Side-chain changes in a nanobody against UPF0235 protein AJ81_00340

The surface this nanobody covers on its target, UPF0235 protein AJ81_00340 from Thermotogaceae, spans strands, a short loop and one face of a helix.

Target sequence: MARVRIKVNPGARHESIEVMGDGTIKVGVTAPAVEGKANDAVCELLAKRLSLRKSDVKIVAGKTSKLKQMELPLSLEEIYRRLNRPPESRVVK

Starting nanobody: QLQLVESGGGLVQAGGSMRLSCAASGTSDIFDMGWHRQAPGKQRELVAKIIYEVPFYDDSVKGRFTISRDNTKNTVYLQMNSLKVEDTAVYYCAALVSLYDPRLYWGQGTQVTVSS

Here is the predicted structure of the unmutated complex.
């Protein structure tokens, strides 16, 4: 199990995942800033990107904050390795 | 006590190449190392970072820049190819010792100037 910091950008035009300079994983979701919806969208997007079940992806801190901590059943190295794989979502220049 | 020392900056013509180096001293365990840049009148932005052996790049440099790391020397390199005038900036080495203490450590910066 490893914990990572997530920064959520709700209401984005399209989904995105970026690694920030301090290691924080910035996650854009199209779901609105209604806490339950954005949180569900973030968990679903990360589970899909990391090839995990949604039930394996848990917000463990910051449920009401844009800055969250998540616990994942992967090592830190494997998390960032999987984030580096080409995304299936479209990348707009 | 972590210290970062950059080298390799200077003047280069557009289309040229340059390699930056950054050596870390004061600890042997560093979570990630990377490069940020600050052009005149702009905010400092991430260019590339390497976490373990995994590189991440800003879209503006992807395919042109390559980051690599020599863990035996605690040194990170930035190979910059196909340089453009808009790559002109002060380039700063940055290191994160631990993901759970997210303070970035910074070098003094090295000027990269790309002339047309």
């Amino acid at each position: 199990m490893a914990r990572v910091r997530i920064k959520v950008n709700p209401g984005a035009r399209h989904e995105s995942i970026e690694v920030m300079g301090d290691g924080t994983i910035k996650v854009g979701v199209t779901a609105p800033a209604v806490e339950g919806k954005a949180n569900d969208a973030v968990c679903e997007l990360l589970a899909k990107r990391l090839s995990l079940r949604k039930s394996d992806v848990k917000i463990v801190a910051g449920k009401t904050s844009k800055l969250k901590q998540m616990e994942l059943p992967l090592s830190l190295e494997e998390i960032y390795r999987r984030l580096n794989r080409p995304p299936e979502s479209r990348v707009v220049k | 006590q972590l210290q970062l020392v950059e080298s390799g900056g200077g003047l280069v013509q557009a289309g040229g190449s340059m390699r930056l180096s950054c050596a870390a001293s004061g600890t042997s365990d560093i979570f990630d190392m990377g490069w940020h840049r600050q052009a005149p009148g702009k905010q400092r932005e991430l260019v590339a970072k390497i976490i373990y052996e995994v590189p991440f790049y800003d879209d503006s440099v992807k395919g042109r820049f390559t980051i690599s790391r020599d863990n035996t020397k605690n040194t990170v390199y930035l190979q910059m190819n196909s340089l453009k005038v808009e790559d002109t900036a002060v380039y700063y080495c940055a290191a994160l010792v631990s993901l759970y203490d997210p303070r970035l450590y910074w070098g003094q910066g090295t000027q990269v100037t790309v002339s047309s």

Numbering runs sequentially along each chain and follows no antibody scheme. On the target, the strands supply R3 to R5, V19, M20 and Q69, the loop supplies G21 to G23, and the helical face runs from L76 to N84. Every structure and outcome here is computed by a predictive model, and none is measured. The starting nanobody is the current lead until a variant scores above it.

1. Problem: What happens when the binder's CDR3 takes two aromatics, L96Y and P102W? Solution: The variant scores below the start. L96 rests against target D22 and P102 against target R5, but the model cannot place the variant reliably, so neither change can be singled out.

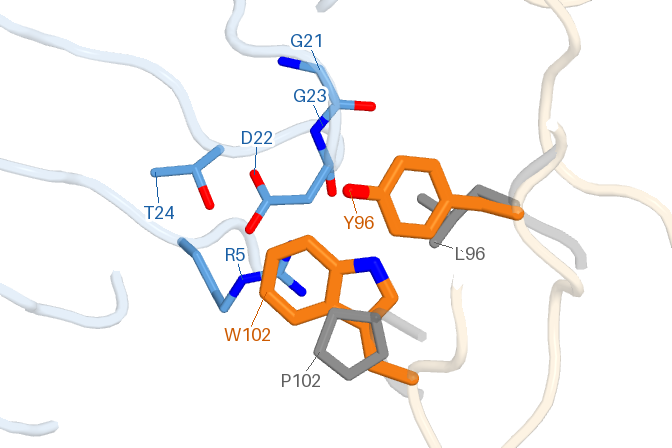
L96Y and P102W near target R5 and D22, with old side chains gray, new ones orange and target residues blue. Each close-up shows one of several predicted models, with close polar atoms joined by dashes; the text counts only contacts that most of the models share.

2. Problem: How does the nanobody fare with D32A in CDR1 and V54K in CDR2? Solution: This is a predicted gain, and both changes enter the current lead. D32 only grazes target G21 and G23, and alanine makes no lasting contact. V54 touches target Y80, R81 and N84, whereas lysine lies against V19 and N84. The binder shifts, bringing its Y52 onto target Y80 and moving its F56 from Y80 to M20 and G21. Removing an acid near target D22 may help, but the two changes are not tested apart.

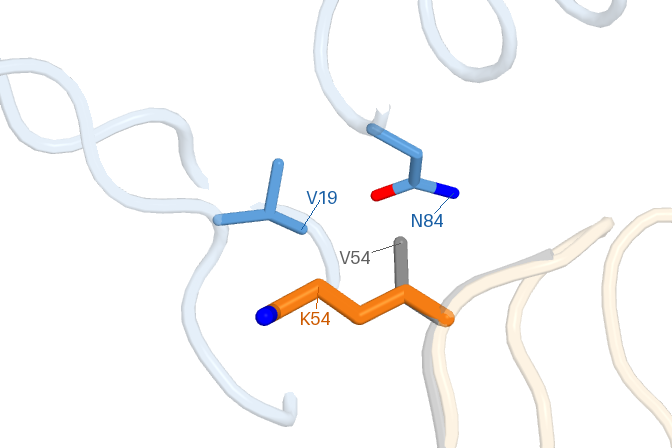
V54K with target V19 and N84.

3. Problem: What follows from F56I in CDR2 with L99I and Y100W in CDR3? Solution: A large predicted loss follows. In the current lead, F56 covers target V19 to G21, L99 touches R5 and L76, and Y100 hydrogen-bonds to the backbone of R3 and V4. No dependable pose emerges to show which change is responsible.

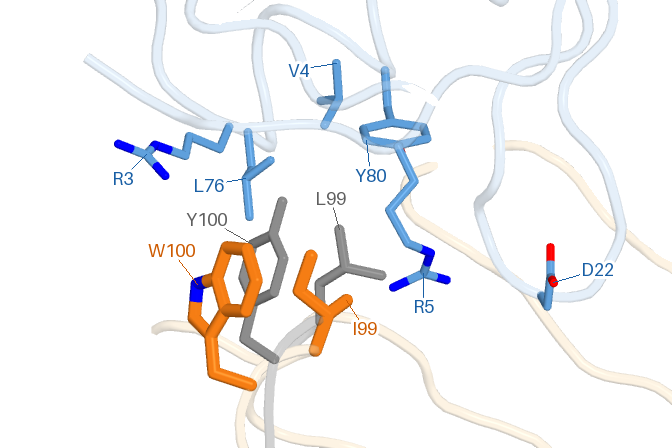
Y100W and L99I near target R3, V4, R5 and L76.

4. Problem: What does Y52I do in CDR2? Solution: By the model, it makes binding less likely. The tyrosine lies across L76, E77 and Y80 of the target helix. The variant's placement is uncertain, but a smaller, branched side chain probably cannot cover the same surface.

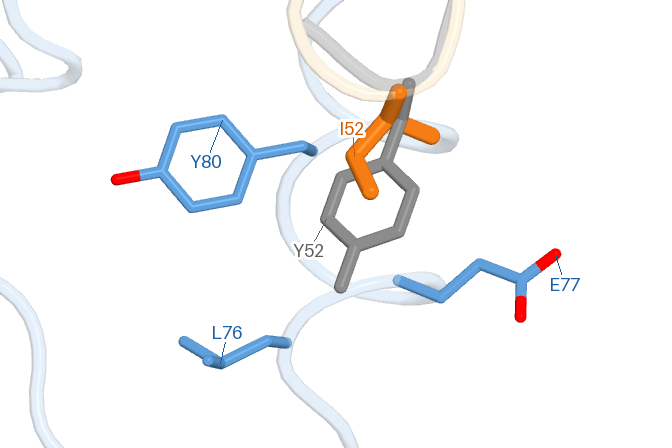
Y52I with target L76, E77 and Y80.

5. Problem: How does K54Q, which removes a charge from CDR2, compare? Solution: It scores far below the current lead. Lysine touches target V19 and N84, and with glutamine the model settles on no clear arrangement. These contacts do not explain so large a drop.

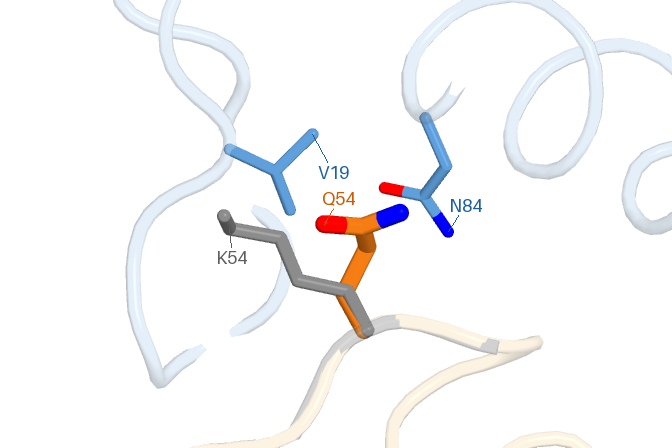
K54Q with target V19 and N84.

6. Problem: What comes of adding a hydroxyl to CDR1 through F31Y? Solution: The predicted loss is large. F31 sits against target Y80, and the variant has no trustworthy pose. The hydroxyl may lack room or a hydrogen-bond partner at this aromatic contact.

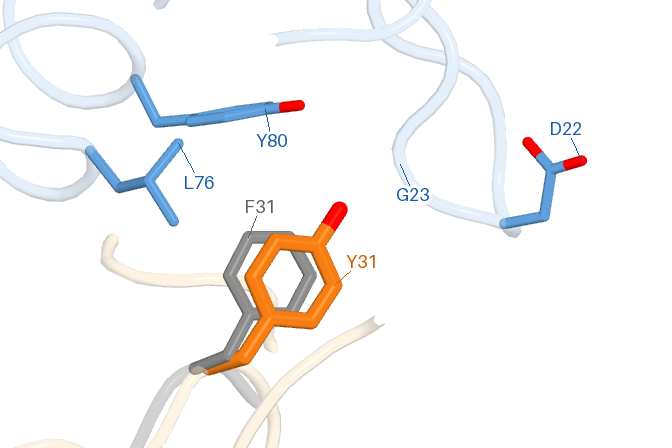
F31Y near target G23, L76 and Y80.

7. Problem: Where do E53T, K54I and Y100F leave the design? Solution: It scores below the current lead. Threonine gives up E53's salt bridge to target R81, and isoleucine trades target V19 for Y80 and R81. Phenylalanine still touches target R3 but lacks tyrosine's hydrogen bonds to the R3 and V4 backbone. The lost polar contacts are plausible causes, though the whole binder also shifts.

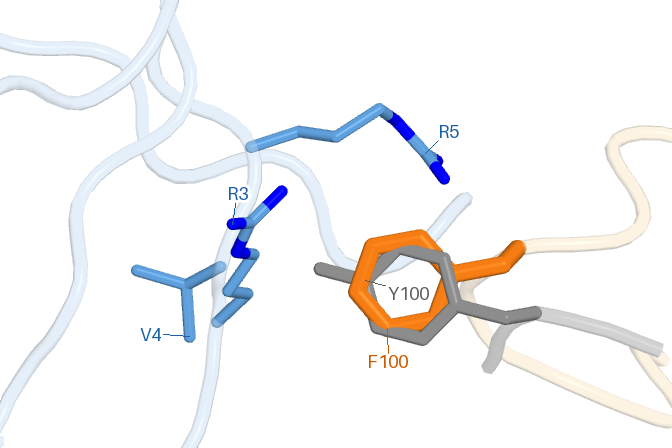
Y100F with target R3, V4 and R5.

8. Problem: What if CDR3 takes a positive charge through L99R? Solution: The model finds binding far less likely. Leucine lies between target R5 and L76. The variant cannot be placed with confidence, but arginine would presumably sit poorly between a like charge and a nonpolar side chain.

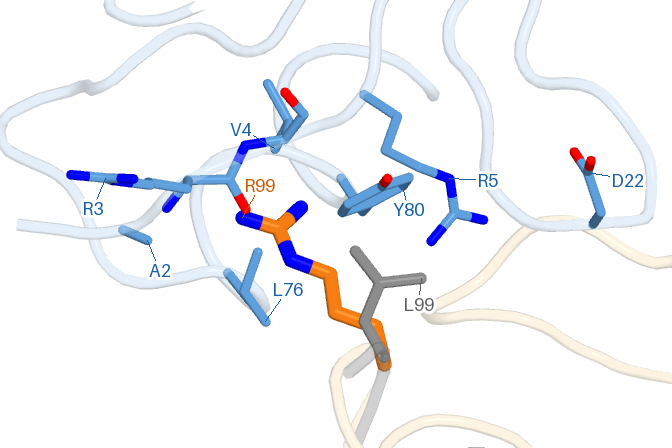
L99R near target R3, R5, L76 and Y80.

9. Problem: And what of the same substitution nearby, L96R? Solution: It scores above the current lead and replaces it. L96 has no lasting target contact by this stage, whereas arginine hydrogen-bonds to the backbone of target D22, despite lying near the positive R5. Binder F31 also picks up target G23. Either the new bond or the removal of an unused nonpolar side chain could contribute.

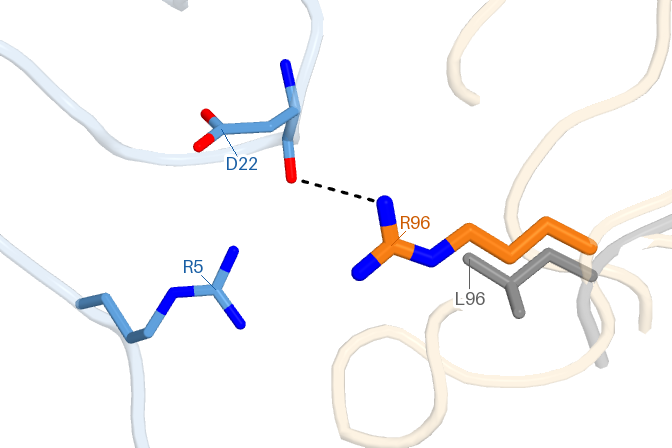
L96R with target R5 and D22.

10. Problem: What does reversing that charge with R96D do? Solution: The prediction is essentially unchanged, and the current lead keeps R96. Aspartate has no steady partner on the target, while binder K54 regains target N84 and binder Y100 leaves L76. The bond to D22 thus seems dispensable, or its loss may be offset by relief of the repulsion from R5.

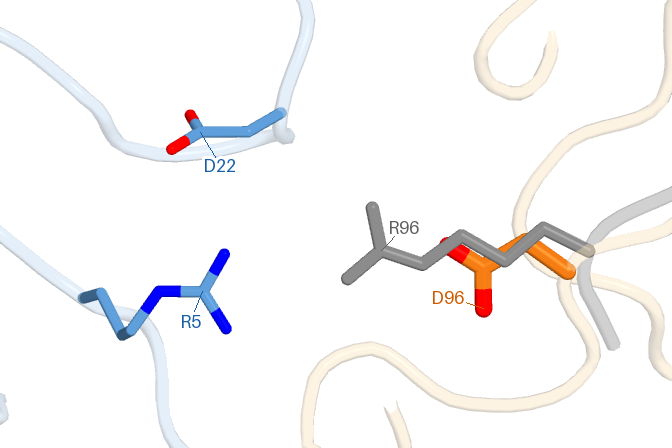
R96D with target R5 and D22.

11. Problem: How does CDR2 respond to I51L, Y52Q and E53D together? Solution: The result is a predicted loss. The binder adopts a different pose, with residue 51 moving from target G21 to L76 and Y80. Residue 52 leaves L76 and E77 and hydrogen-bonds to Y80 and the backbone of R5 and G23, while the salt bridge from residue 53 switches from R81 to R5. New hydrogen bonds apparently need not compensate for the arrangement they replace.

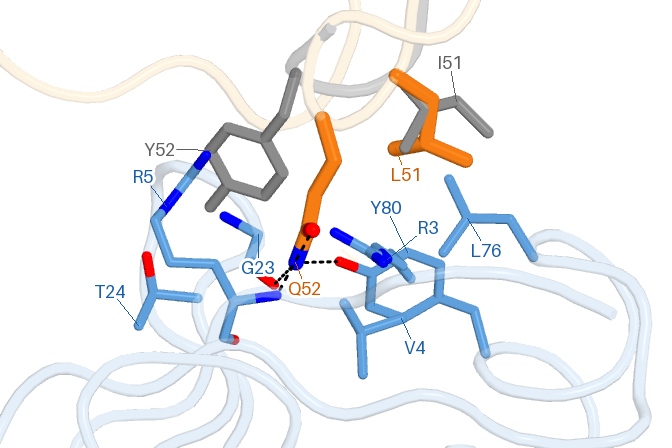
Y52Q and I51L with target R5, G23, L76 and Y80.

12. Problem: What is the effect of E53L alone? Solution: The variant is less likely to bind, by the model. Glutamate pairs with target R81, whereas leucine merely brushes N84, and binder Y100 loses its contact with target L76. This suggests that the salt bridge is useful in the current lead.

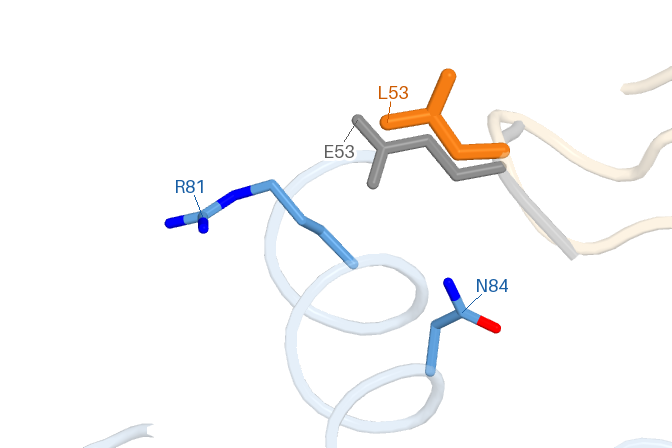
E53L with target R81 and N84.

13. Problem: How do I51V, F56I and L99N fare as a set? Solution: They score far below the current lead. I51 touches target G21, F56 covers V19 to G21, and L99 meets V4, G23 and L76. The new complex is too uncertain to read, though reduced nonpolar contact is a reasonable suspect.

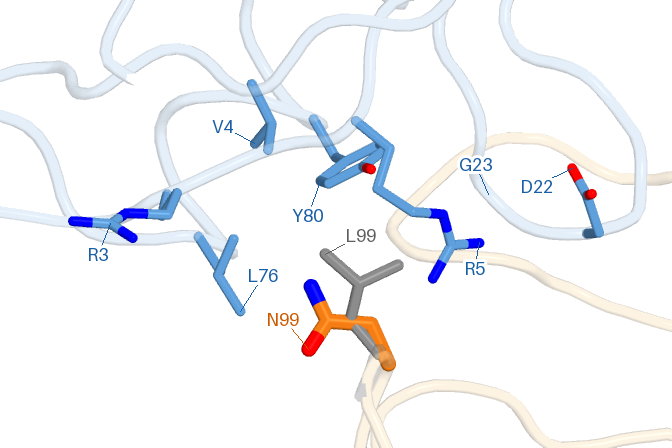
L99N near target V4, R5, G23 and L76.

14. Problem: What happens with E53R, L99Y and Y100W? Solution: The model predicts a gain, and all three changes pass into the current lead. Y99 keeps leucine's contacts with target V4 and L76, exchanges G23 for Y80, and hydrogen-bonds to the R5 backbone. W100 retains the bond to the R3 backbone and, leaving L76, spreads over R3, V4, R5 and Q69. R53 loses the salt bridge and only skims N84, so the larger aromatic surfaces may outweigh that cost.

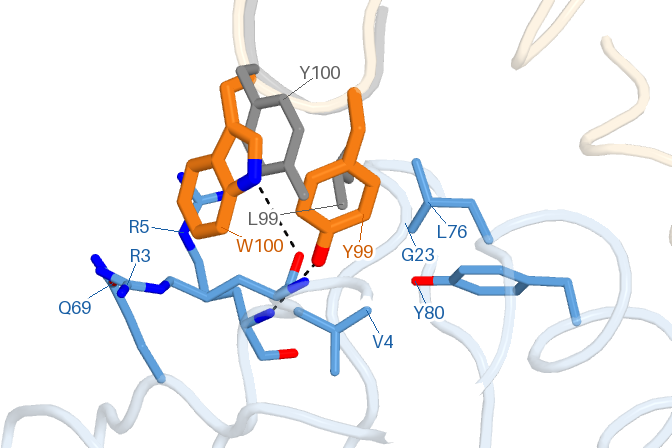
L99Y and Y100W with target R3, V4, R5, Q69, L76 and Y80.

15. Problem: What does returning to leucine through Y99L do? Solution: It brings a predicted loss. Leucine still bonds to target R5 and touches L76, but it gives up V4 and Y80 for G23, while binder I51 regains target G21. This single change isolates a benefit from tyrosine, probably because its ring bridges strand and helix.

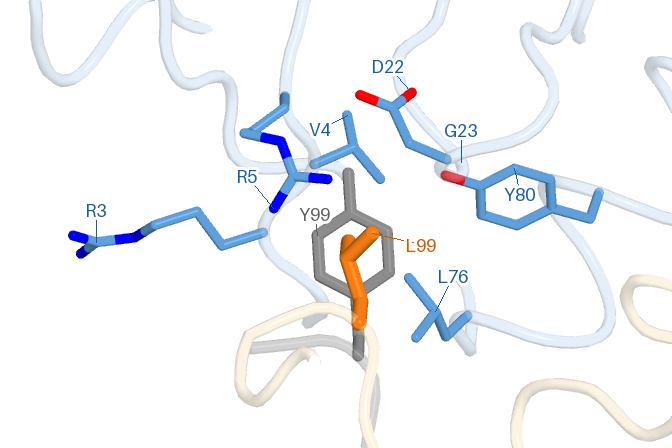
Y99L with target V4, R5, G23, L76 and Y80.

16. Problem: Where do R96S, Y99R and W100Y take CDR3? Solution: By the model, the variant is far less likely to bind. The changes replace the residues that engage target D22, Y80 and the R3 to R5 strand, and no reliable pose results. Arginine at 99 is a suspect, given L99R, but it is not isolated here.

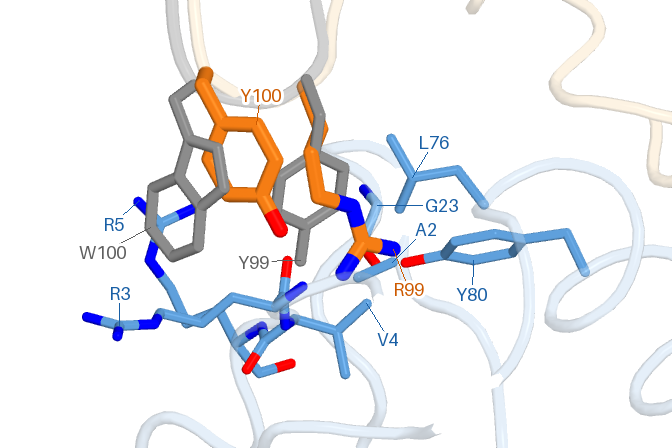
Y99R and W100Y near target R3, V4, R5, L76 and Y80.

The best design overall is variant 14, carrying D32A, E53R, V54K, L96R, L99Y and Y100W. It scores far above the start, and its interface is predicted with moderate confidence.

Final nanobody: QLQLVESGGGLVQAGGSMRLSCAASGTSDIFAMGWHRQAPGKQRELVAKIIYRKPFYDDSVKGRFTISRDNTKNTVYLQMNSLKVEDTAVYYCAARVSYWDPRLYWGQGTQVTVSS

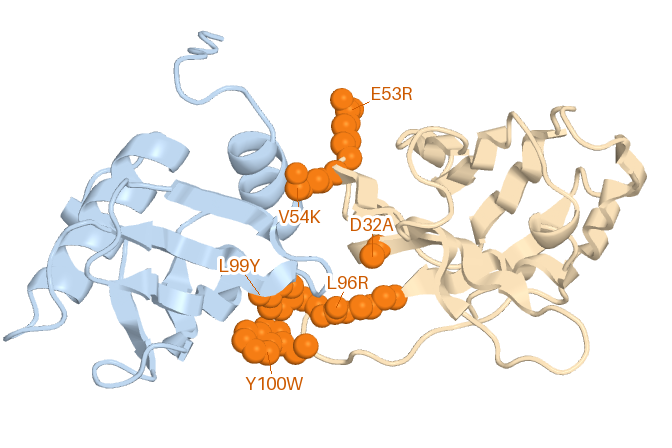
The final complex, with the target pale blue, the binder pale orange and side chains that differ from the start as orange spheres.

Against this target, the predictions favor an interface carried by aromatic side chains. Binder F31 and Y52 meet the helix around target Y80, F56 covers target V19 to G21, and Y99 spans strand and helix. W100 lies along target R3 to R5, though neither it nor F56 is tested alone. Among the binder's polar positions, lysine is strongly preferred to glutamine at 54, and either arginine or aspartate suits 96. Glutamate at 53 scores above leucine, but the best design manages without its salt bridge. The predictions argue against a hydroxyl on ring 31, isoleucine at 52 and arginine at 99, and, less certainly, against isoleucine at 56 and asparagine at 99.